The starting design is a 90-residue minibinder that lays two helices against an AbrB/MazE/SpoVT family DNA-binding domain-containing protein from Bacteroides.

Target sequence: MQSILGNTRKADITFYASGRIDISARVAKHLQLSRGDVLDIMIDQDEFYLYVRLRSPNGRHEAMVFPTNKAGNHFRTSSSRLCTAILQECKATAKARLCVGEPTENEYGKLLPIITKYLL

Starting binder sequence: GLSPEGRERLRRLIRDFRLMMGAWTGFYYNFRAFIAKEREAVRAAREAGESPERIAQLEEMLQDDEDALAENIEFVRDYIAEFRRELRAQ

On the binder's first helix, Met20, Trp24 and Phe27 gather around target Phe66, Ala23 rests on target Met64, and Phe31 and Phe34 lie by target Ser18. From the second helix, Met61, Phe75 and Tyr79 reach the target's Ala94, Pro67–Asn69 stretch and Arg35, respectively. All structures and binding changes here are computed, not measured.

The first candidate, A23K, is predicted to lose a great deal of affinity. Binder Ala23 fits against target Met64, whereas the lysine variant cannot be placed reliably. The spot probably lacks room for a long, charged side chain.

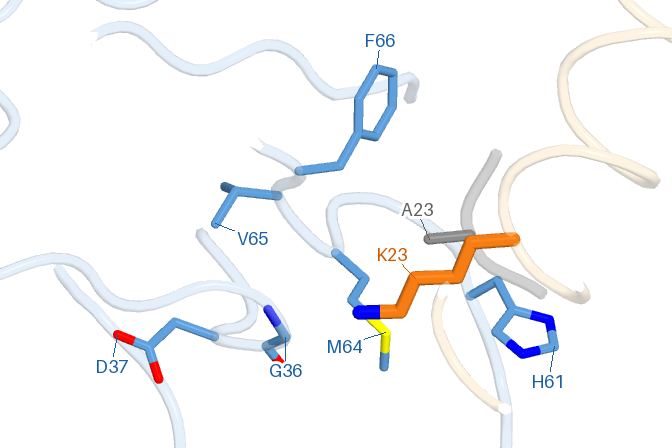
A23K is overlaid on the earlier pose near target Met64 and Phe66, with the old side chain gray, the new one orange and target residues blue. Only one of the repeated predictions is pictured each time, with dashes for its possible hydrogen bonds; the discussion ignores those that don't recur across predictions.

The binder is altered by M20I and N72K, and its modelled grip loosens sharply. Binder Met20 lies against target Arg35 and Phe66, while binder Asn72 only grazes target Phe66, Thr68 and Arg76. No dependable pose emerges for the variant, and neither substitution can be blamed alone.

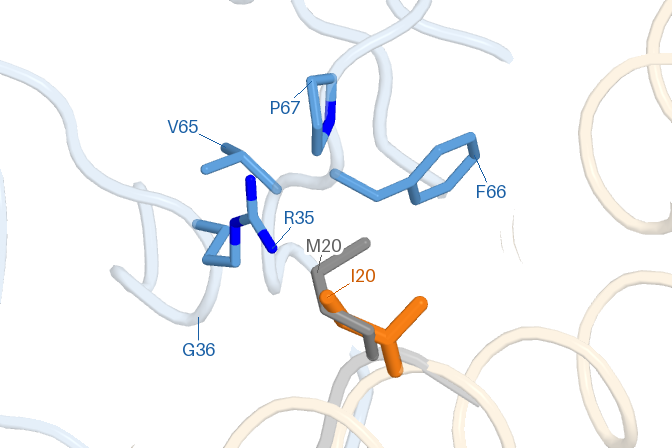
M20I is overlaid on the earlier pose beside target Arg35 and Phe66.

Per the model, G22N probably impairs recognition of the target. Binder Gly22 just brushes target His61, and with asparagine the binder's placement becomes uncertain. So faint a contact does not explain the loss.

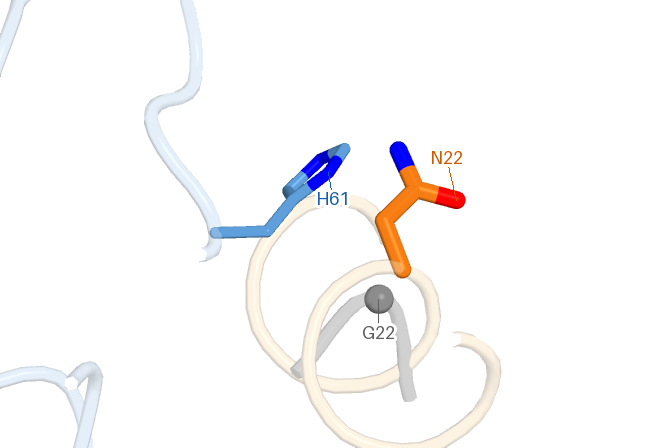
G22N is shown with target His61.

The R15E and F31L variant is predicted to bind far better, and becomes the working design. Binder position 15 has no stable target contact either way. Binder Phe31 presses on target Ser18 and Arg20, whereas leucine only skims Ser18, and binder Ala68 now meets that arginine. The smaller side chain may let the second helix settle closer, although neither substitution is tested separately.

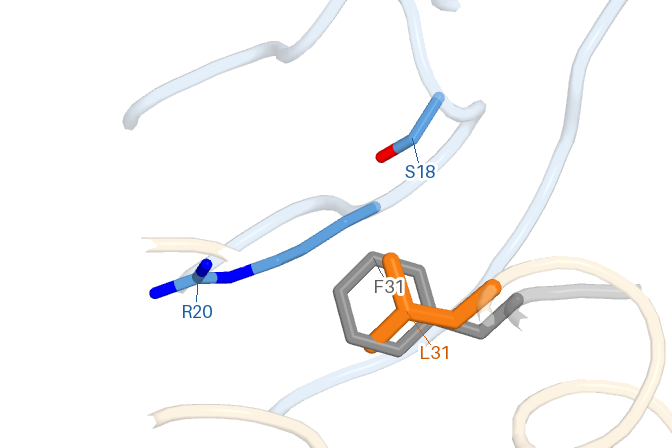
F31L is shown with target Ser18 and Arg20.

Versus the working design, L19Y is expected to bind far worse. Binder Leu19 rests on target Met64. Tyrosine also reaches target Arg55, Gly59 and His61 and hydrogen-bonds to the backbone of target Pro57, while salt bridges form elsewhere. These added contacts leave the loss unexplained.

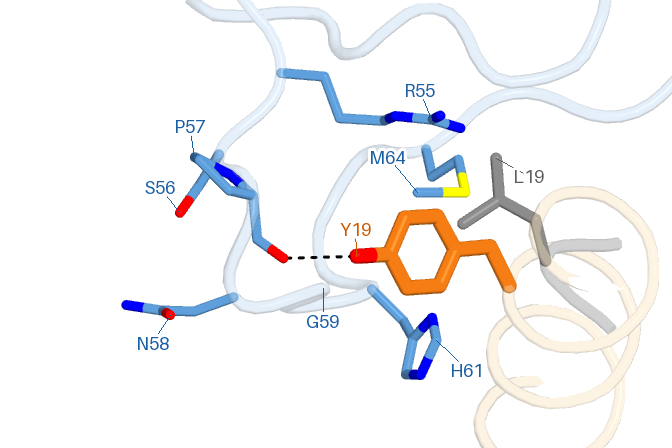
L19Y is shown with target Arg55, Pro57, His61 and Met64.

With F27Y and F75M, computed binding is essentially unchanged. Binder Tyr27 keeps the ring's contacts with target Arg20, Phe66 and Arg76 and adds Ser78, while binder Met75 retains only Thr68 of the target's Pro67–Asn69 stretch. Binder Asn30 gains a hydrogen bond to target Ser78, but binder Asp65 and Ala68 release target Arg20. Gains and losses may cancel, and the pair is not kept.

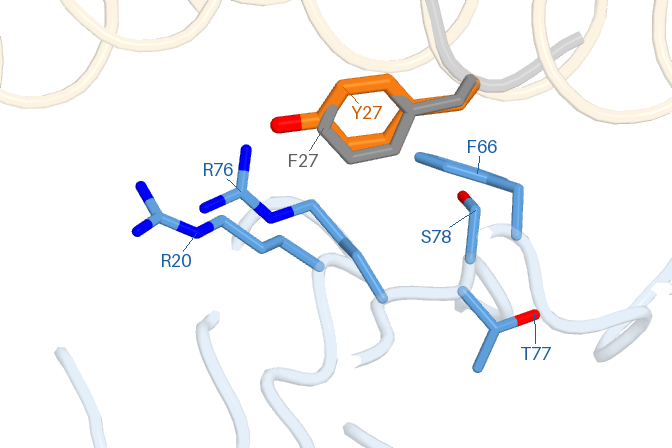
F27Y is shown with target Arg20, Phe66, Arg76 and Ser78.

The prediction for W24M with M61D is a gain in affinity, and both are carried forward. In the working design, Trp24 has no lasting target contact, but methionine settles on target Phe66. Binder position 61 trades contact with target Ala94 for a salt bridge to target Lys95, and binder Tyr79 and Glu82 engage target Arg35. Flexible hydrophobic packing and charge pairing could each contribute.

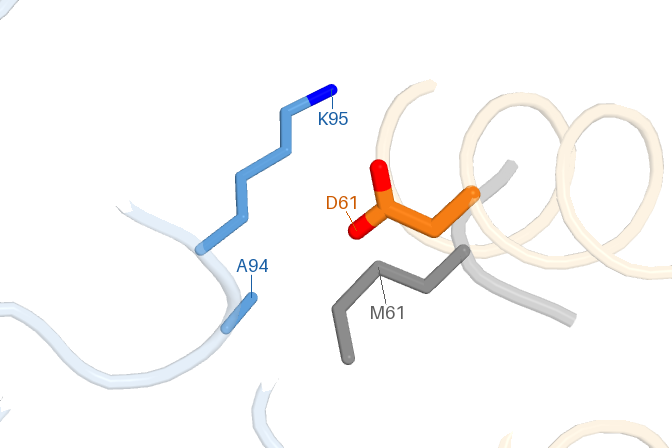
M61D is shown with target Ala94 and Lys95.

Altering the binder by D61Q leaves its modelled grip about as it was. Glutamine gives up the salt bridge to target Lys95 and leans on neighbouring Ala94, while binder Tyr79 and Glu82 leave target Arg35. The lysine pairing therefore seems dispensable, though the working design retains Asp61.

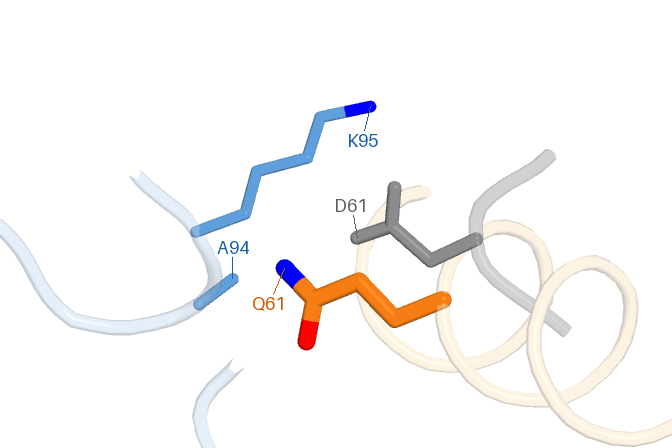
D61Q is shown with target Ala94 and Lys95.

According to the model, F27W probably impairs recognition. Binder Phe27 nestles among target Arg20, Phe66 and Arg76. Tryptophan adds target Thr77 and Ser78, hydrogen-bonding to the Thr77 backbone, but binder Ala68 parts from target Arg20. Since tyrosine appears tolerated, the double ring may be too bulky here.

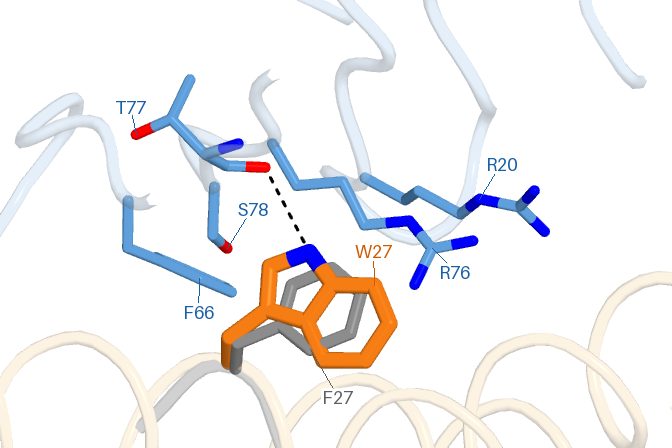
F27W is shown with target Arg20, Phe66, Arg76 and Thr77.

The L31V and E82Q variant is predicted to bind about equally, and is not adopted. Like leucine, binder Val31 makes only glancing contact near target Ser18. Neutral binder Gln82 loses the salt bridge to target Arg35, and binder Tyr79 slips off the same arginine, suggesting that neither contact is essential.

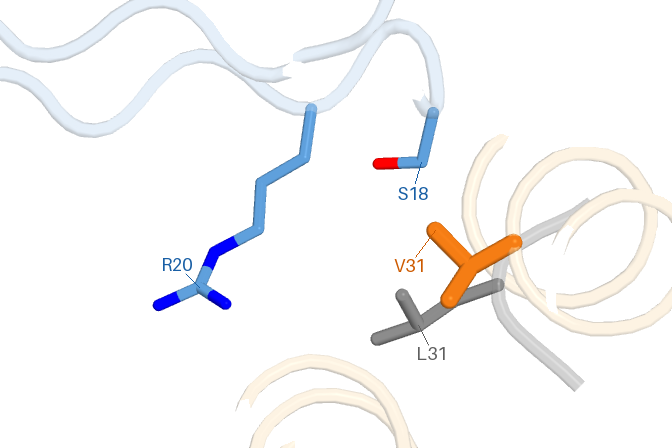
L31V is shown with target Ser18 and Arg20.

Against the working design, M24Y with D65W binds far worse in the model. Binder Tyr24 still touches target Phe66, as methionine does. Binder Trp65, however, replaces a salt bridge to target Arg20 with marginal contact to that residue and target Tyr16. The lost charge pair is a plausible cause, although the tyrosine may share responsibility.

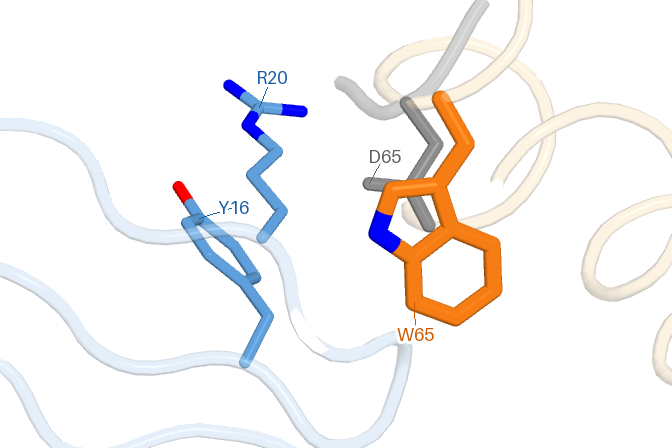
D65W is shown with target Tyr16 and Arg20.

For F34D with D65L, predicted binding deteriorates greatly. Binder Phe34 covers target Ala17 and Ser18, whereas aspartate hydrogen-bonds to Ser18 and pairs with target Arg20. Meanwhile binder Leu65 cannot keep its predecessor's salt bridge to that arginine, and binder Asp64 and Ala68 lose hold of it too. The new acid apparently cannot make up for the combined loss of packing and charge pairs.

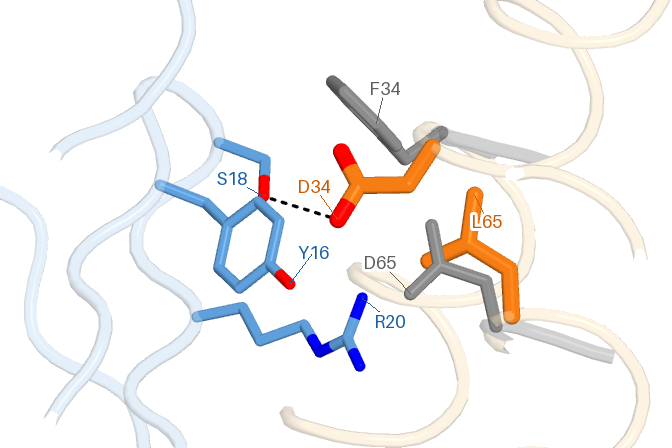
F34D and D65L are shown near target Ser18 and Arg20, with the old binder overlaid on the new pose.

E71D is predicted to make no real difference to affinity. Both acids at binder position 71 form a salt bridge with target Arg76, whose flexible side chain presumably accommodates the shorter reach. The working design keeps glutamate.

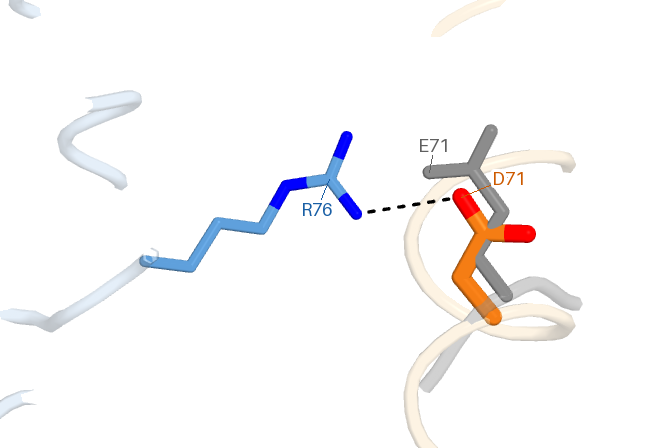
E71D is shown with target Arg76.

When the binder is altered by M24D, its computed grip loosens. Binder Met24 lies on target Phe66, but aspartate sits by target Met64 and makes a backbone hydrogen bond to target Arg60. The pose shifts, forming new salt bridges while pulling binder Met20 and Ala23 off target Met64. A charge seems ill suited to this hydrophobic patch.

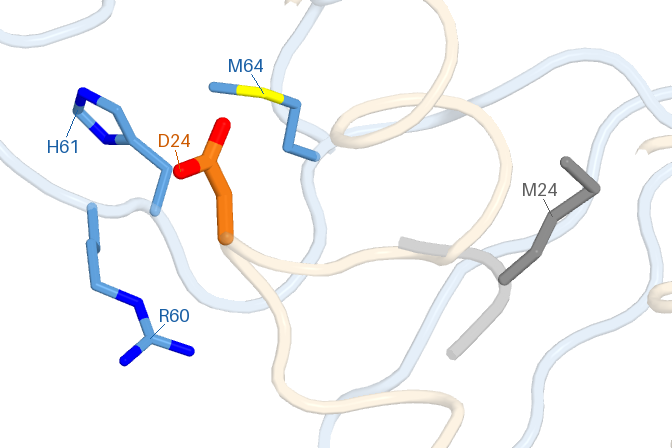
M24D is shown near target Arg60 and Met64, with the old binder overlaid on the new pose.

Per the model, L19V with G22Q probably leaves recognition intact. Binder Val19 sits against target Met64, which leucine only brushes in the working design, and binder Gln22 loses glycine's faint contact with target His61. Glycine thus seems unnecessary, at least alongside valine, but neither substitution is retained.

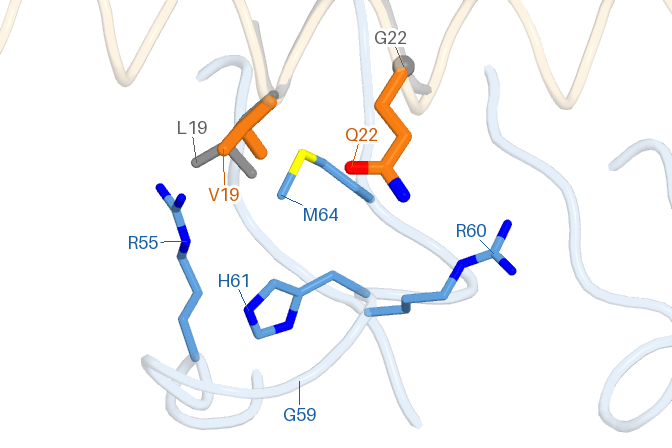
L19V and G22Q are shown with target His61 and Met64.

The E71W variant is expected to bind about equally, and is set aside. Tryptophan forfeits the salt bridge to target Arg76, but lies along target Thr68 and Asn69 and hydrogen-bonds to the backbone of target Pro67. Binder Ala68 also leaves target Arg20, and binder Asp64 nears the like-charged target Asp22. The new contacts may offset these costs.

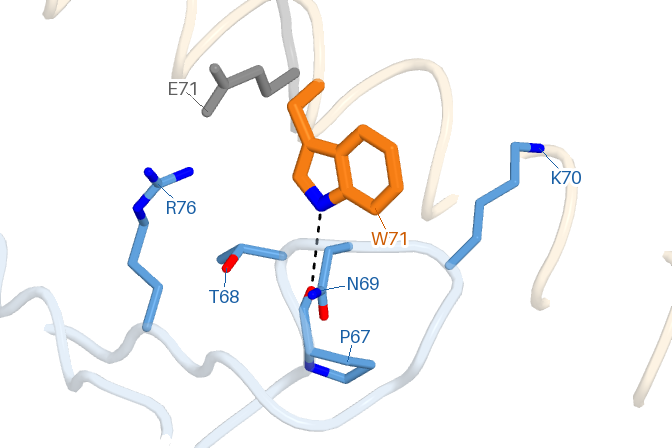
E71W is shown with target Pro67, Thr68, Asn69 and Arg76.

Compared with the working design, M20W with F75Q is predicted to bind worse. Binder Met20 spans target Arg35, Met64 and Phe66, whereas tryptophan drops Met64 and spreads onto target Gly36, Val65 and Pro67. Binder position 75 moves from target Pro67 to Thr68. The rigid indole may fit less well than methionine, though its effect is not isolated.

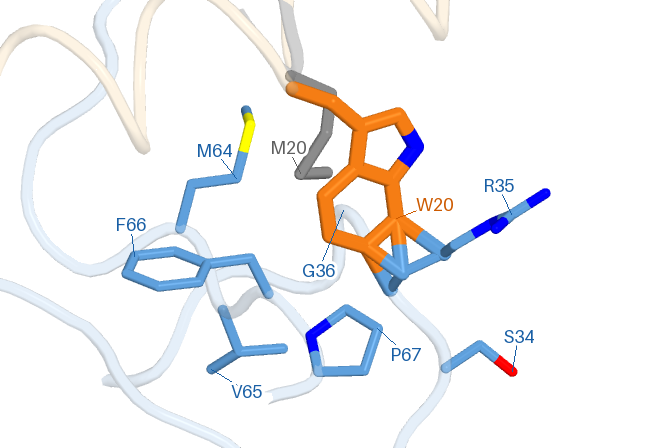
M20W is shown with target Arg35, Met64, Phe66 and Pro67.

With A68W and E82D, modelled binding deteriorates steeply. Binder Ala68 sits against target Arg20 and binder Glu82 pairs with target Arg35, but the variant has no trustworthy pose. Because glutamine appears tolerated at binder position 82, crowding by tryptophan is the likelier cause.

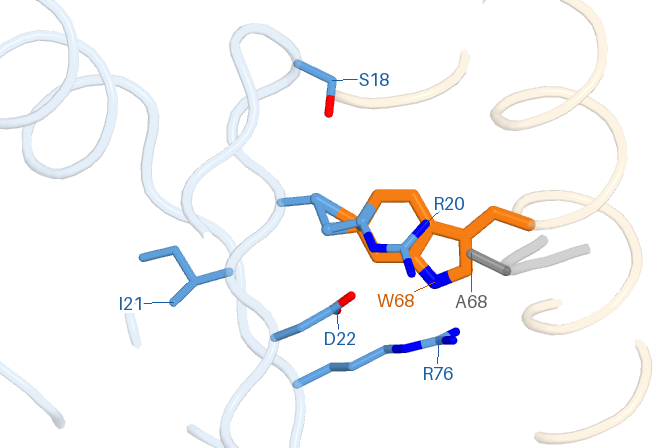
A68W is shown with target Ser18, Arg20, Asp22 and Arg76.

The prediction for F75D is a gain in affinity, and the substitution is kept. Binder Phe75 leans on target Pro67, while aspartate sits against target Thr68 and hydrogen-bonds to it. Binder Glu71 and Glu74 also engage target Lys70, the latter through a salt bridge, and binder Phe27 reaches target Thr77. A short hydrogen-bond acceptor may let this polar loop approach more closely.

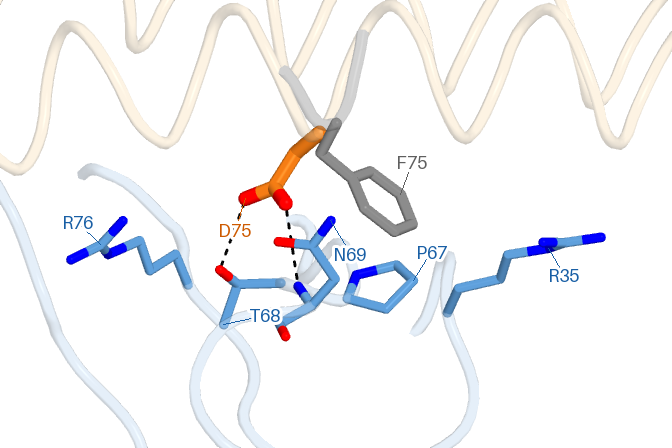
F75D is shown with target Pro67, Thr68 and Asn69.

The best design overall carries R15E, W24M, F31L, M61D and F75D. It has a confidently modelled interface and is predicted to bind far better than the start.

Final binder sequence: GLSPEGRERLRRLIEDFRLMMGAMTGFYYNLRAFIAKEREAVRAAREAGESPERIAQLEEDLQDDEDALAENIEDVRDYIAEFRRELRAQ

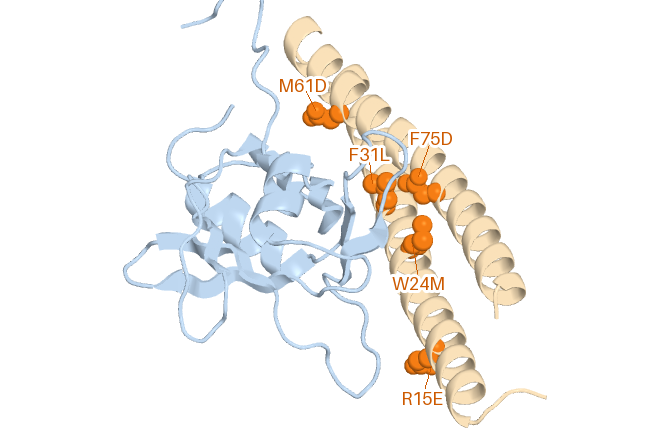
The final complex is shown with the target pale blue, the binder pale orange and side chains that differ from the start as orange spheres.

Against this target, the predictions favor a closely fitted hydrophobic face on the binder's first helix. Flexible Met20 and Met24, small Ala23 and the single ring of Phe27 cover the patch around target Met64 and Phe66. Binder Phe34 covers target Ala17 and Ser18, and a modest aliphatic residue appears to suit binder position 31.

On the second helix, they favor acids facing basic and polar partners. Binder Asp65 and small Ala68 flank target Arg20, and binder Asp75 hydrogen-bonds to target Thr68. The salt bridges from binder positions 61, 71 and 82 appear more negotiable.

The predictions argue against charge at binder positions 23 and 24, tyrosine at 19, asparagine at 22 and tryptophan at 27. On the weaker evidence of paired substitutions, they also discourage replacing binder Met20, Phe34 or Asp65, or putting a bulky residue at 68. Larger side chains often touch more of this target without improving predicted binding, so fit is a better guide than added contact.